Q: What are the two sequences?

A: The target is a gamma-glutamylcyclotransferase from Opitutae: MSNTRPKLFVYGTLRSGGEHEMARYLRANGEFVGAAELPNAALYIVGQHPGVVRSPKIRGSVKGELFELNDEAVLARLDRYEDCDLEAPKDSEYLRRQRLVRVGKSRKVRAWVYEYNRSVEGLKPLAGGVFRPLRD

The starting design is a 77-residue minibinder: RRRRRFRDLSREEIIERIKDELDFEHDDRDELEAELENIGSSSGYSEVEAKENLAAELMKFIESEIEFLKRLLEQYQ

The predicted pose of the binder on its target:
Amino acid sequence: MSNTRPKLFVYGTLRSGGEHEMARYLRANGEFVGAAELPNAALYIVGQHPGVVRSPKIRGSVKGELFELNDEAVLARLDRYEDCDLEAPKDSEYLRRQRLVRVGKSRKVRAWVYEYNRSVEGLKPLAGGVFRPLRD
Amino acid sequence: RRRRRFRDLSREEIIERIKDELDFEHDDRDELEAELENIGSSSGYSEVEAKENLAAELMKFIESEIEFLKRLLEQYQ
């Protein structure tokens, strides 16, 4: 049933400061909840976009934002933008997964995260785990 | 739609990611169990009930993920 609105953790071009049309779409079809962190994750620049990879071996976290989406249709639209097809995971550049993200000091919230589904071998992670969207 | 040249995950990278995910789920379960043991000591009355309901939901999610990942790992090993 859809009695609970889906939540989404964003860490890249979809963040609240972003000027991309899909960032605007998110803000129009969801509500900003607050700053959040994804633990045990590293952020990479893959082409012109950020992507996260998680591992227990990663001690850092990725900083981002939590949104509560109006409905599941918002996720379906974002899937097309992220090149995410859960029915064809091998062909997907990003896969969304449910993760526990930290809000504030101790609160854990279950949210969707688009995670990079290709190898990052040979890439360096961004220091600090923060991506800043391009601005005009 | 932006596609660039990518290197697919190797079988070994896939196995390691699945094992990493299992470790995460076990850690999340342990942490949630610890939080449940401490609910009454740091929360108000109505907050206790809300936390218990959320924790039950999260526990079901975590256990489902563990079972799925174990089956997935068997397929690759």

Q: Where does the binder sit?

A: Its opening loop lies along the target's Arg118 and Ser119, its first helix crosses the target's Val53 to Lys57, and its second helix reaches the target's Gln98 and Arg110. All structures and effects on binding here are computed, not measured. Each mutant is compared with the template, the best binder so far.

Q: What comes of tyrosine in place of Asp8 and glutamate in place of Leu54 in the binder?

A: The pair is predicted to stabilize the complex and becomes the template. In the opening loop, Tyr8 rests against the target's Arg118, where Asp8 makes a salt bridge, and the binder's Arg7 gains packing and a hydrogen bond with the target's Ser119. Position 54, in the second helix, has no lasting contact either way. A better-seated loop may be responsible, though neither edit is tested alone.

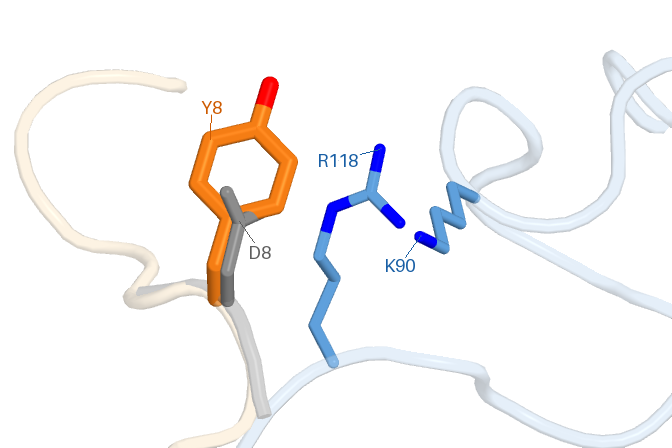
Tyrosine in place of Asp8 near the target's Lys90 and Arg118, with the old side chain gray, the new one orange and target residues blue. Only one of the repeated predictions is pictured each time, with dashes for its possible hydrogen bonds; some don't hold up in repeat predictions, and the text doesn't count them.

Q: And aspartate in place of Glu35, in the first helix?

A: It is predicted to be harmless, and the template stays. Neither acid holds a steady contact, although the binder's Phe61 now leans on the target's Arg110.

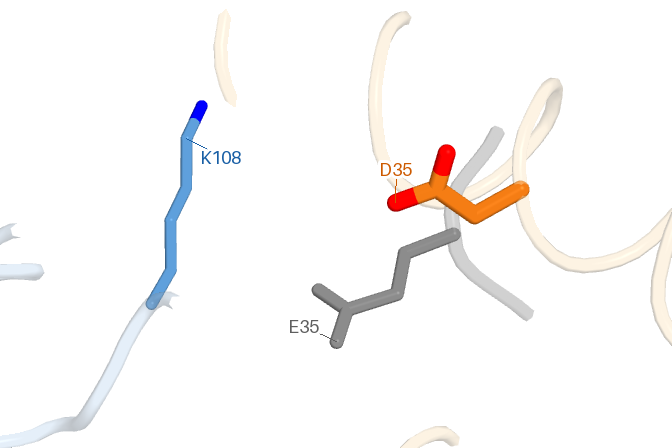
Aspartate in place of Glu35, with the target's Lys108.

Q: What about lysine in place of Arg2 and leucine in place of Arg3?

A: The mutant ranks level with the template and is set aside. Both loop positions lack steady contacts before and after.

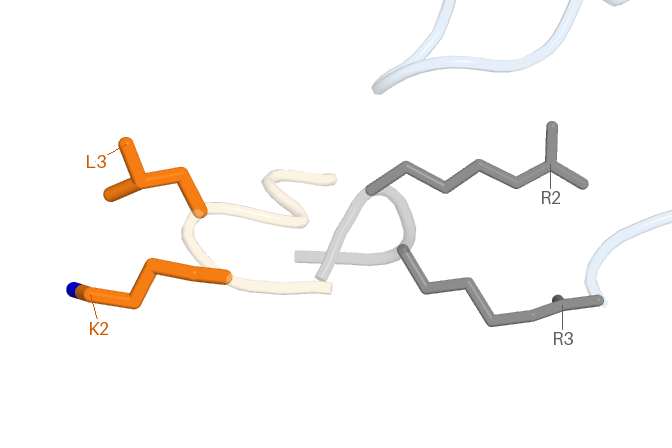
Lysine in place of Arg2 and leucine in place of Arg3, with the old binder overlaid on the new pose and no target residue near enough to draw.

Q: How does glutamine in place of Phe61 fare?

A: There is no predicted gain or loss, so Phe61 stays. This second-helix ring has no stable contact in the template, and glutamine only grazes the target's Gln98 and Arg110. The binder's Asp28 gains a salt bridge to the target's Arg110, while its Asp20 loses one to the target's Lys57.

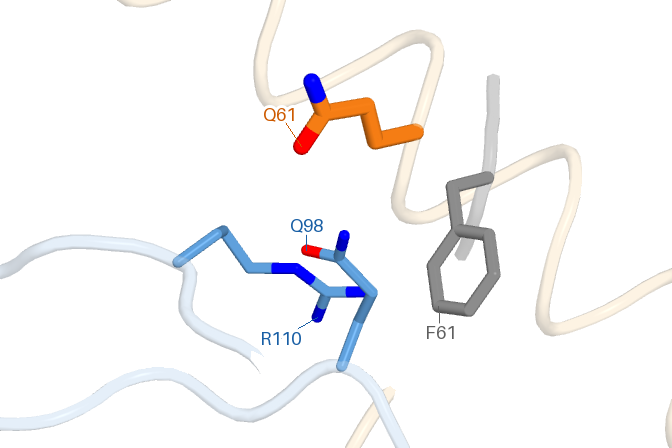
Glutamine in place of Phe61, with the target's Gln98 and Arg110.

Q: What of tyrosine in place of Glu21 and methionine in place of Leu58?

A: They rank about the same and are not kept. Glu21, in the first helix, forms salt bridges with the target's Arg97 and Arg99 but sits near its like-charged Glu115. Tyrosine lies against both arginines and hydrogen-bonds to Glu115, perhaps an even trade. Met58, like leucine, just brushes the target's Arg110.

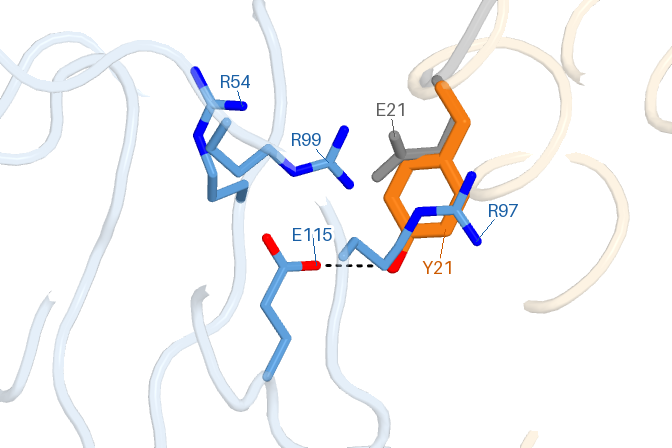
Tyrosine in place of Glu21, with the target's Arg54, Arg97, Arg99 and Glu115.

Q: And leucine in place of Phe61?

A: The edit is predicted to be harmless, leaving the template as it is. Neither side chain engages the target steadily, so the ring seems dispensable in this pose.

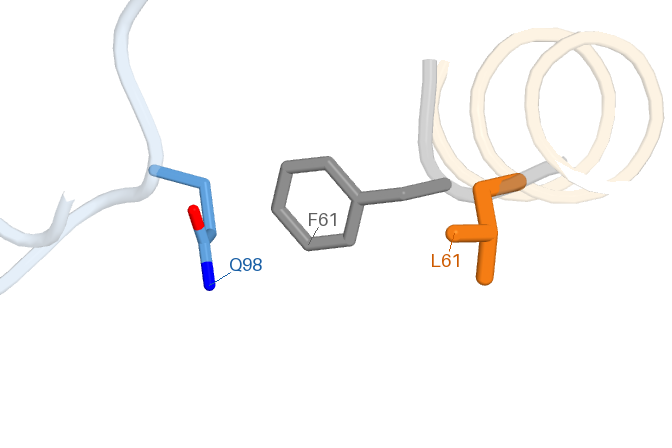
Leucine in place of Phe61, with the target's Gln98.

Q: What happens with glutamine in place of Arg3 and tyrosine in place of Glu25?

A: Predicted binding is essentially unchanged, and neither is kept. Position 3 remains free of steady contacts. In the first helix, Glu25 skims the target's Arg97, whereas tyrosine hydrogen-bonds to the target's Arg99 and Gln98 backbone. Added hydrogen bonds need not help, since polar groups give up water to make them.

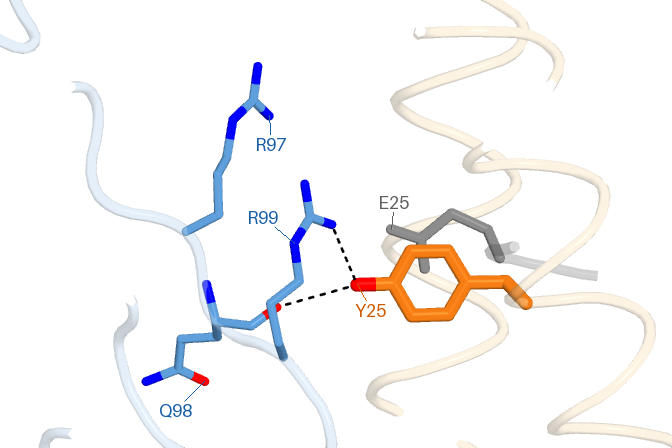
Tyrosine in place of Glu25, with the target's Arg97, Gln98 and Arg99.

Q: How about glutamate in place of Arg3 and asparagine in place of Arg17?

A: These are predicted to destabilize the complex and are dropped. The mutant has no reliable placement on the target. In the template, Arg17 reaches from the first helix to lie on the target's Val53 and hydrogen-bond to the backbone of its Tyr116 and Arg118. Asparagine is probably too short for that. Position 3 tolerates other edits, making Arg17 the likelier cause, though the charge reversal could contribute.

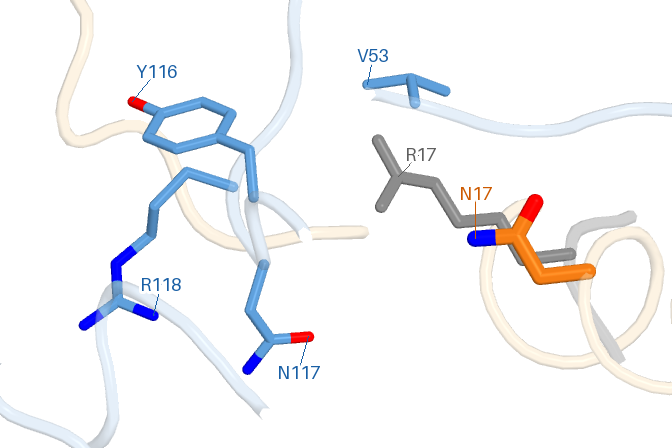
Asparagine in place of Arg17, with the target's Val53, Tyr116, Asn117 and Arg118.

Q: What about tyrosine in place of Phe24 with leucine in place of Phe61?

A: This is a predicted loss, so the template stands. The mutant's position is too uncertain to read contacts from. Phe24, in the first helix, nestles among the target's Asn40, Arg54, Ser55 and Pro56. Since Leu61 alone is neutral, tyrosine is implicated, and its hydroxyl may crowd this patch or be buried without a partner.

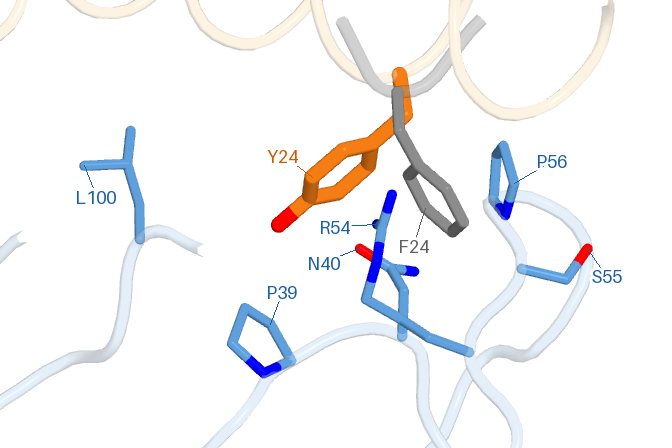
Tyrosine in place of Phe24, with the target's Asn40, Arg54, Ser55 and Pro56.

Q: And aspartate in place of Glu21 with asparagine in place of Leu58?

A: The mutant ranks higher and is the new template. Asp21 keeps the salt bridges to the target's Arg97 and Arg99, still near its Glu115. Asn58, in the second helix, loses leucine's faint touch on the target's Arg110, and the binder's Asp20 loses its bridge to the target's Lys57. These contacts do not explain the gain.

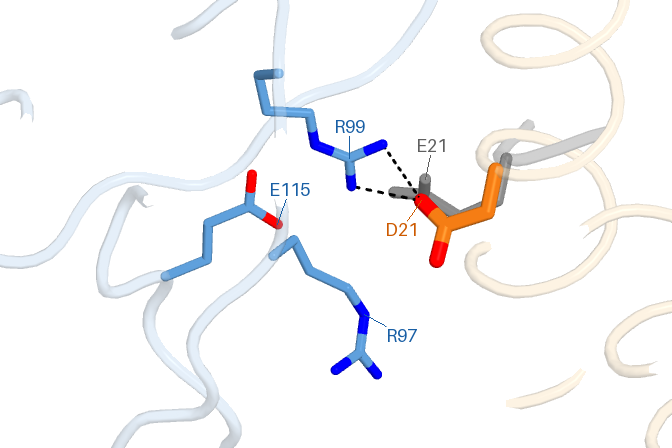
Aspartate in place of Glu21, with the target's Arg97, Arg99 and Glu115.

Q: What does lysine in place of Leu9 do?

A: It is predicted to be neutral and is not adopted. Lysine's long hydrocarbon stem can mimic leucine, and both loop residues lie along the target's Asn117, Arg118 and Ser119. The binder's Arg17 loses its packing and backbone hydrogen bonds, perhaps offset by new salt bridges from the binder's Glu25 and Glu54 to the target's Arg110 and Lys7, respectively.

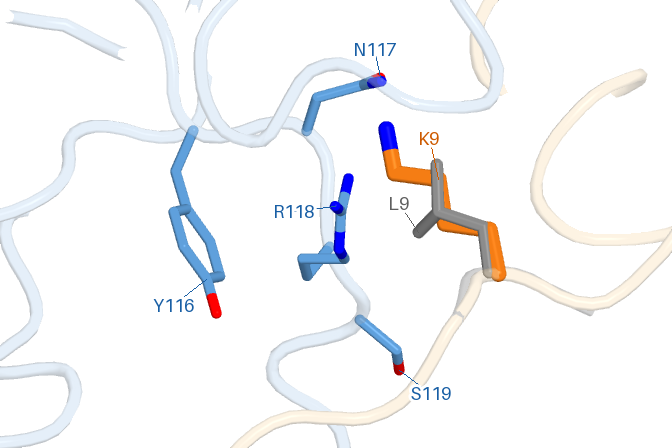
Lysine in place of Leu9, with the target's Tyr116 to Ser119.

Q: What comes of asparagine in place of Phe6 and leucine in place of Phe24?

A: They are predicted to boost binding greatly, and both enter the template. The pose shifts. Where Phe6 leans on the target's Arg118, Asn6 meets its Tyr116 and hydrogen-bonds to its Ser119 backbone. Leu24 covers the same four target residues as phenylalanine. The binder's Glu25 gains a salt bridge to the target's Arg99, and its Asn58 now contacts the target's Leu100 and hydrogen-bonds to the Lys108 backbone. The binder's Glu13 and Asp28 lose contacts. Smaller side chains may let the binder settle better, but the credit cannot be divided.

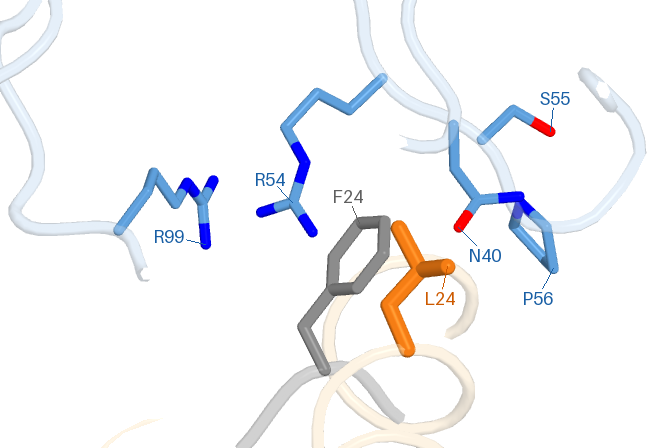
Leucine in place of Phe24, with the target's Asn40, Arg54, Ser55, Pro56 and Arg99.

Q: And glutamine in place of Glu52 with aspartate in place of Glu65?

A: The ranking hardly moves, so the template holds. In the second helix, position 52 makes no steady contact, and either acid at 65 pairs with the target's Arg97.

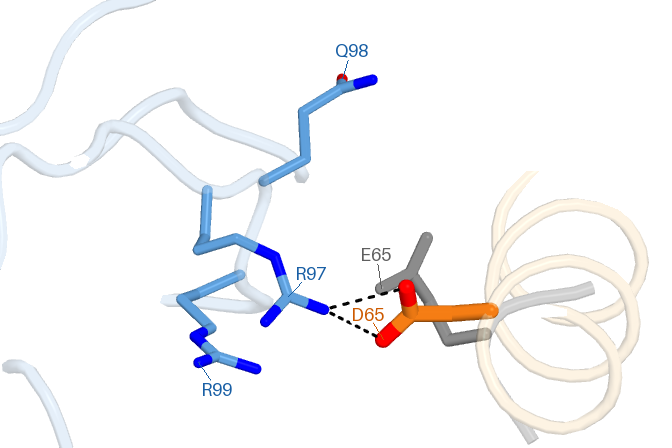
Aspartate in place of Glu65, with the target's Arg97, Gln98 and Arg99.

Q: How do aspartate in place of Glu13 and tryptophan in place of Asp23 fare?

A: These first-helix edits are predicted to be harmless and are not carried forward. The shorter Asp13 avoids the like charge of the target's Glu121 but finds no partner. Trp23 touches the target's Pro56 as aspartate does, reaching no further residue despite its bulk.

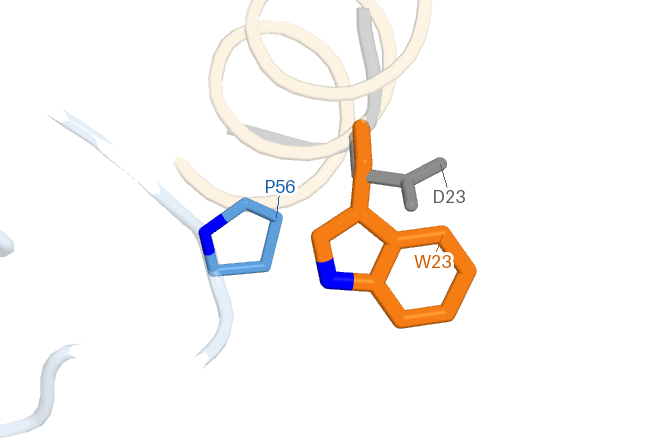
Tryptophan in place of Asp23, with the target's Pro56.

Q: What about leucine in place of Asp28?

A: It is predicted to be helpful and joins the template. Asp28, in the first helix, only grazes the target's Leu100 and Lys108, while leucine presses against Lys108, plausibly on its hydrocarbon stem. The binder's Glu31 also settles against that lysine, and its Asp21 and Glu25 gain salt bridges to the target's Arg54.

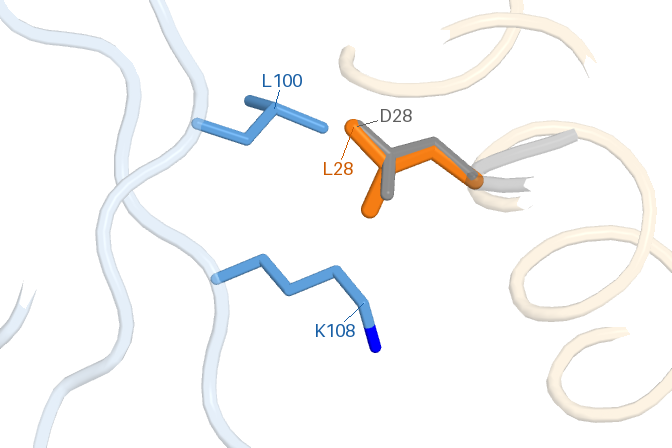
Leucine in place of Asp28, with the target's Leu100 and Lys108.

Q: And tyrosine in place of Arg17 with glutamate in place of Leu24?

A: The mutant ranks far lower and is discarded. The pose shifts, and Tyr17 lies on the target's Val53 and Ser55 without arginine's backbone hydrogen bonds. Glu24 forms a salt bridge with the target's Arg54 and still touches its Pro56, but gives up the rest of leucine's packing. The binder's Glu25 also loses its bridge to Arg54. Either edit could account for the loss.

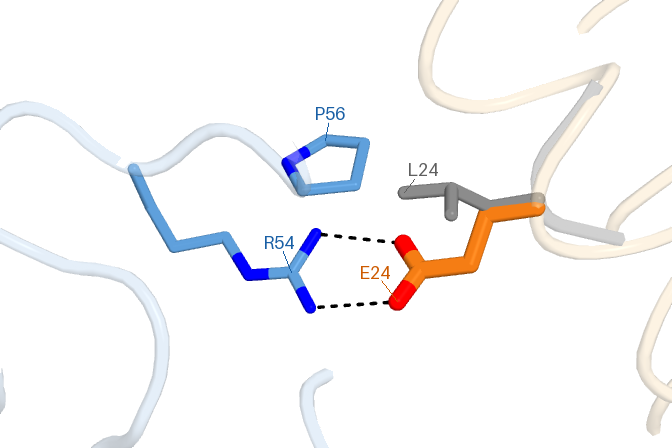
Glutamate in place of Leu24, with the target's Arg54 and Pro56 and the old binder overlaid on the new pose.

Q: What of glycine in place of Arg7 and alanine in place of Asn58?

A: They are predicted to diminish binding sharply, so the template stays. Gly7 keeps the backbone hydrogen bond to the target's Ser119 but loses arginine's other contacts there and its salt bridge to the target's Glu121. Glycine may also loosen the loop. Ala58 scarcely reaches the target's Leu100 and cannot make asparagine's hydrogen bond to the Lys108 backbone. Both losses may matter.

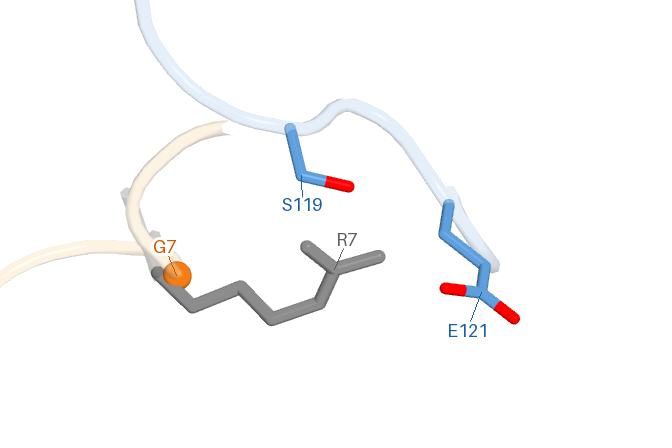
Glycine in place of Arg7, with the target's Ser119 and Glu121.

Q: How about proline in place of Arg5 and glutamate in place of Asp23?

A: No real change is predicted, and neither is kept. Pro5 gives up a salt bridge to the target's Asp83 but escapes the like charge of its Arg118, effects that may cancel. Glu23 retains the contact with the target's Pro56.

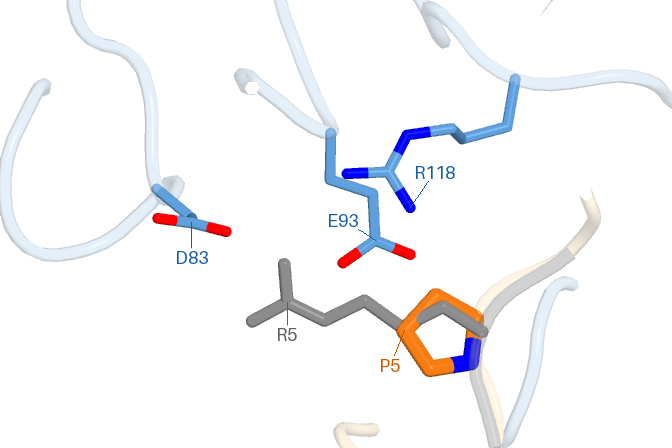
Proline in place of Arg5, with the target's Asp83, Glu93 and Arg118.

Q: Which design ranks best overall?

A: The template carrying Asn6, Tyr8, Asp21, Leu24, Leu28, Glu54 and Asn58, which ranks far above the start and has a confidently predicted interface: RRRRRNRYLSREEIIERIKDDLDLEHDLRDELEAELENIGSSSGYSEVEAKENEAAENMKFIESEIEFLKRLLEQYQ

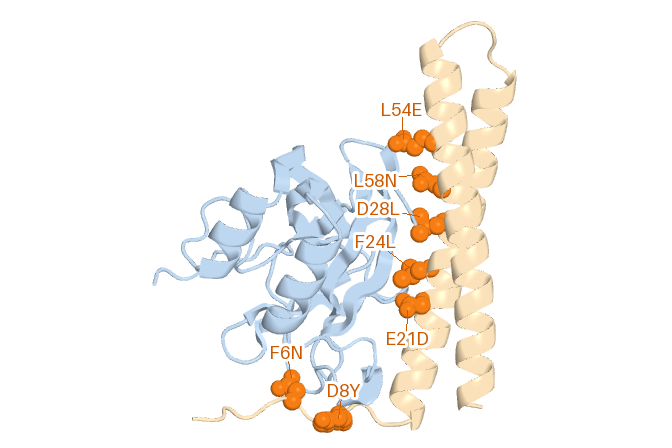
The final complex, with the target pale blue, the binder pale orange and side chains that differ from the start as orange spheres.

Q: What does this target want from a binder?

A: The predictions favor an opening loop fitted along the target's Tyr116 to Ser119, with the binder's Asn6 and Arg7 supplying hydrogen bonds and Tyr8 and Leu9 supplying packing. In the first helix, they favor a long hydrogen-bond donor, arginine, at 17, a compact hydrophobic side chain at 24, and leucine at 28 against the target's Lys108. Acids at binder positions 21 and 25 suit the target's Arg54 and Arg99. In the second helix, Asn58 offers a hydrogen bond to the target's backbone. Of the retained edits, only Leu28 is tested alone.

The predictions argue against tyrosine at 24 and, less certainly because the edits come in pairs, against glutamate there, asparagine or tyrosine at 17, and stripping the side chains at 7 and 58. The edits tried at binder positions 2, 13, 23, 35, 52, 61 and 65 make little predicted difference.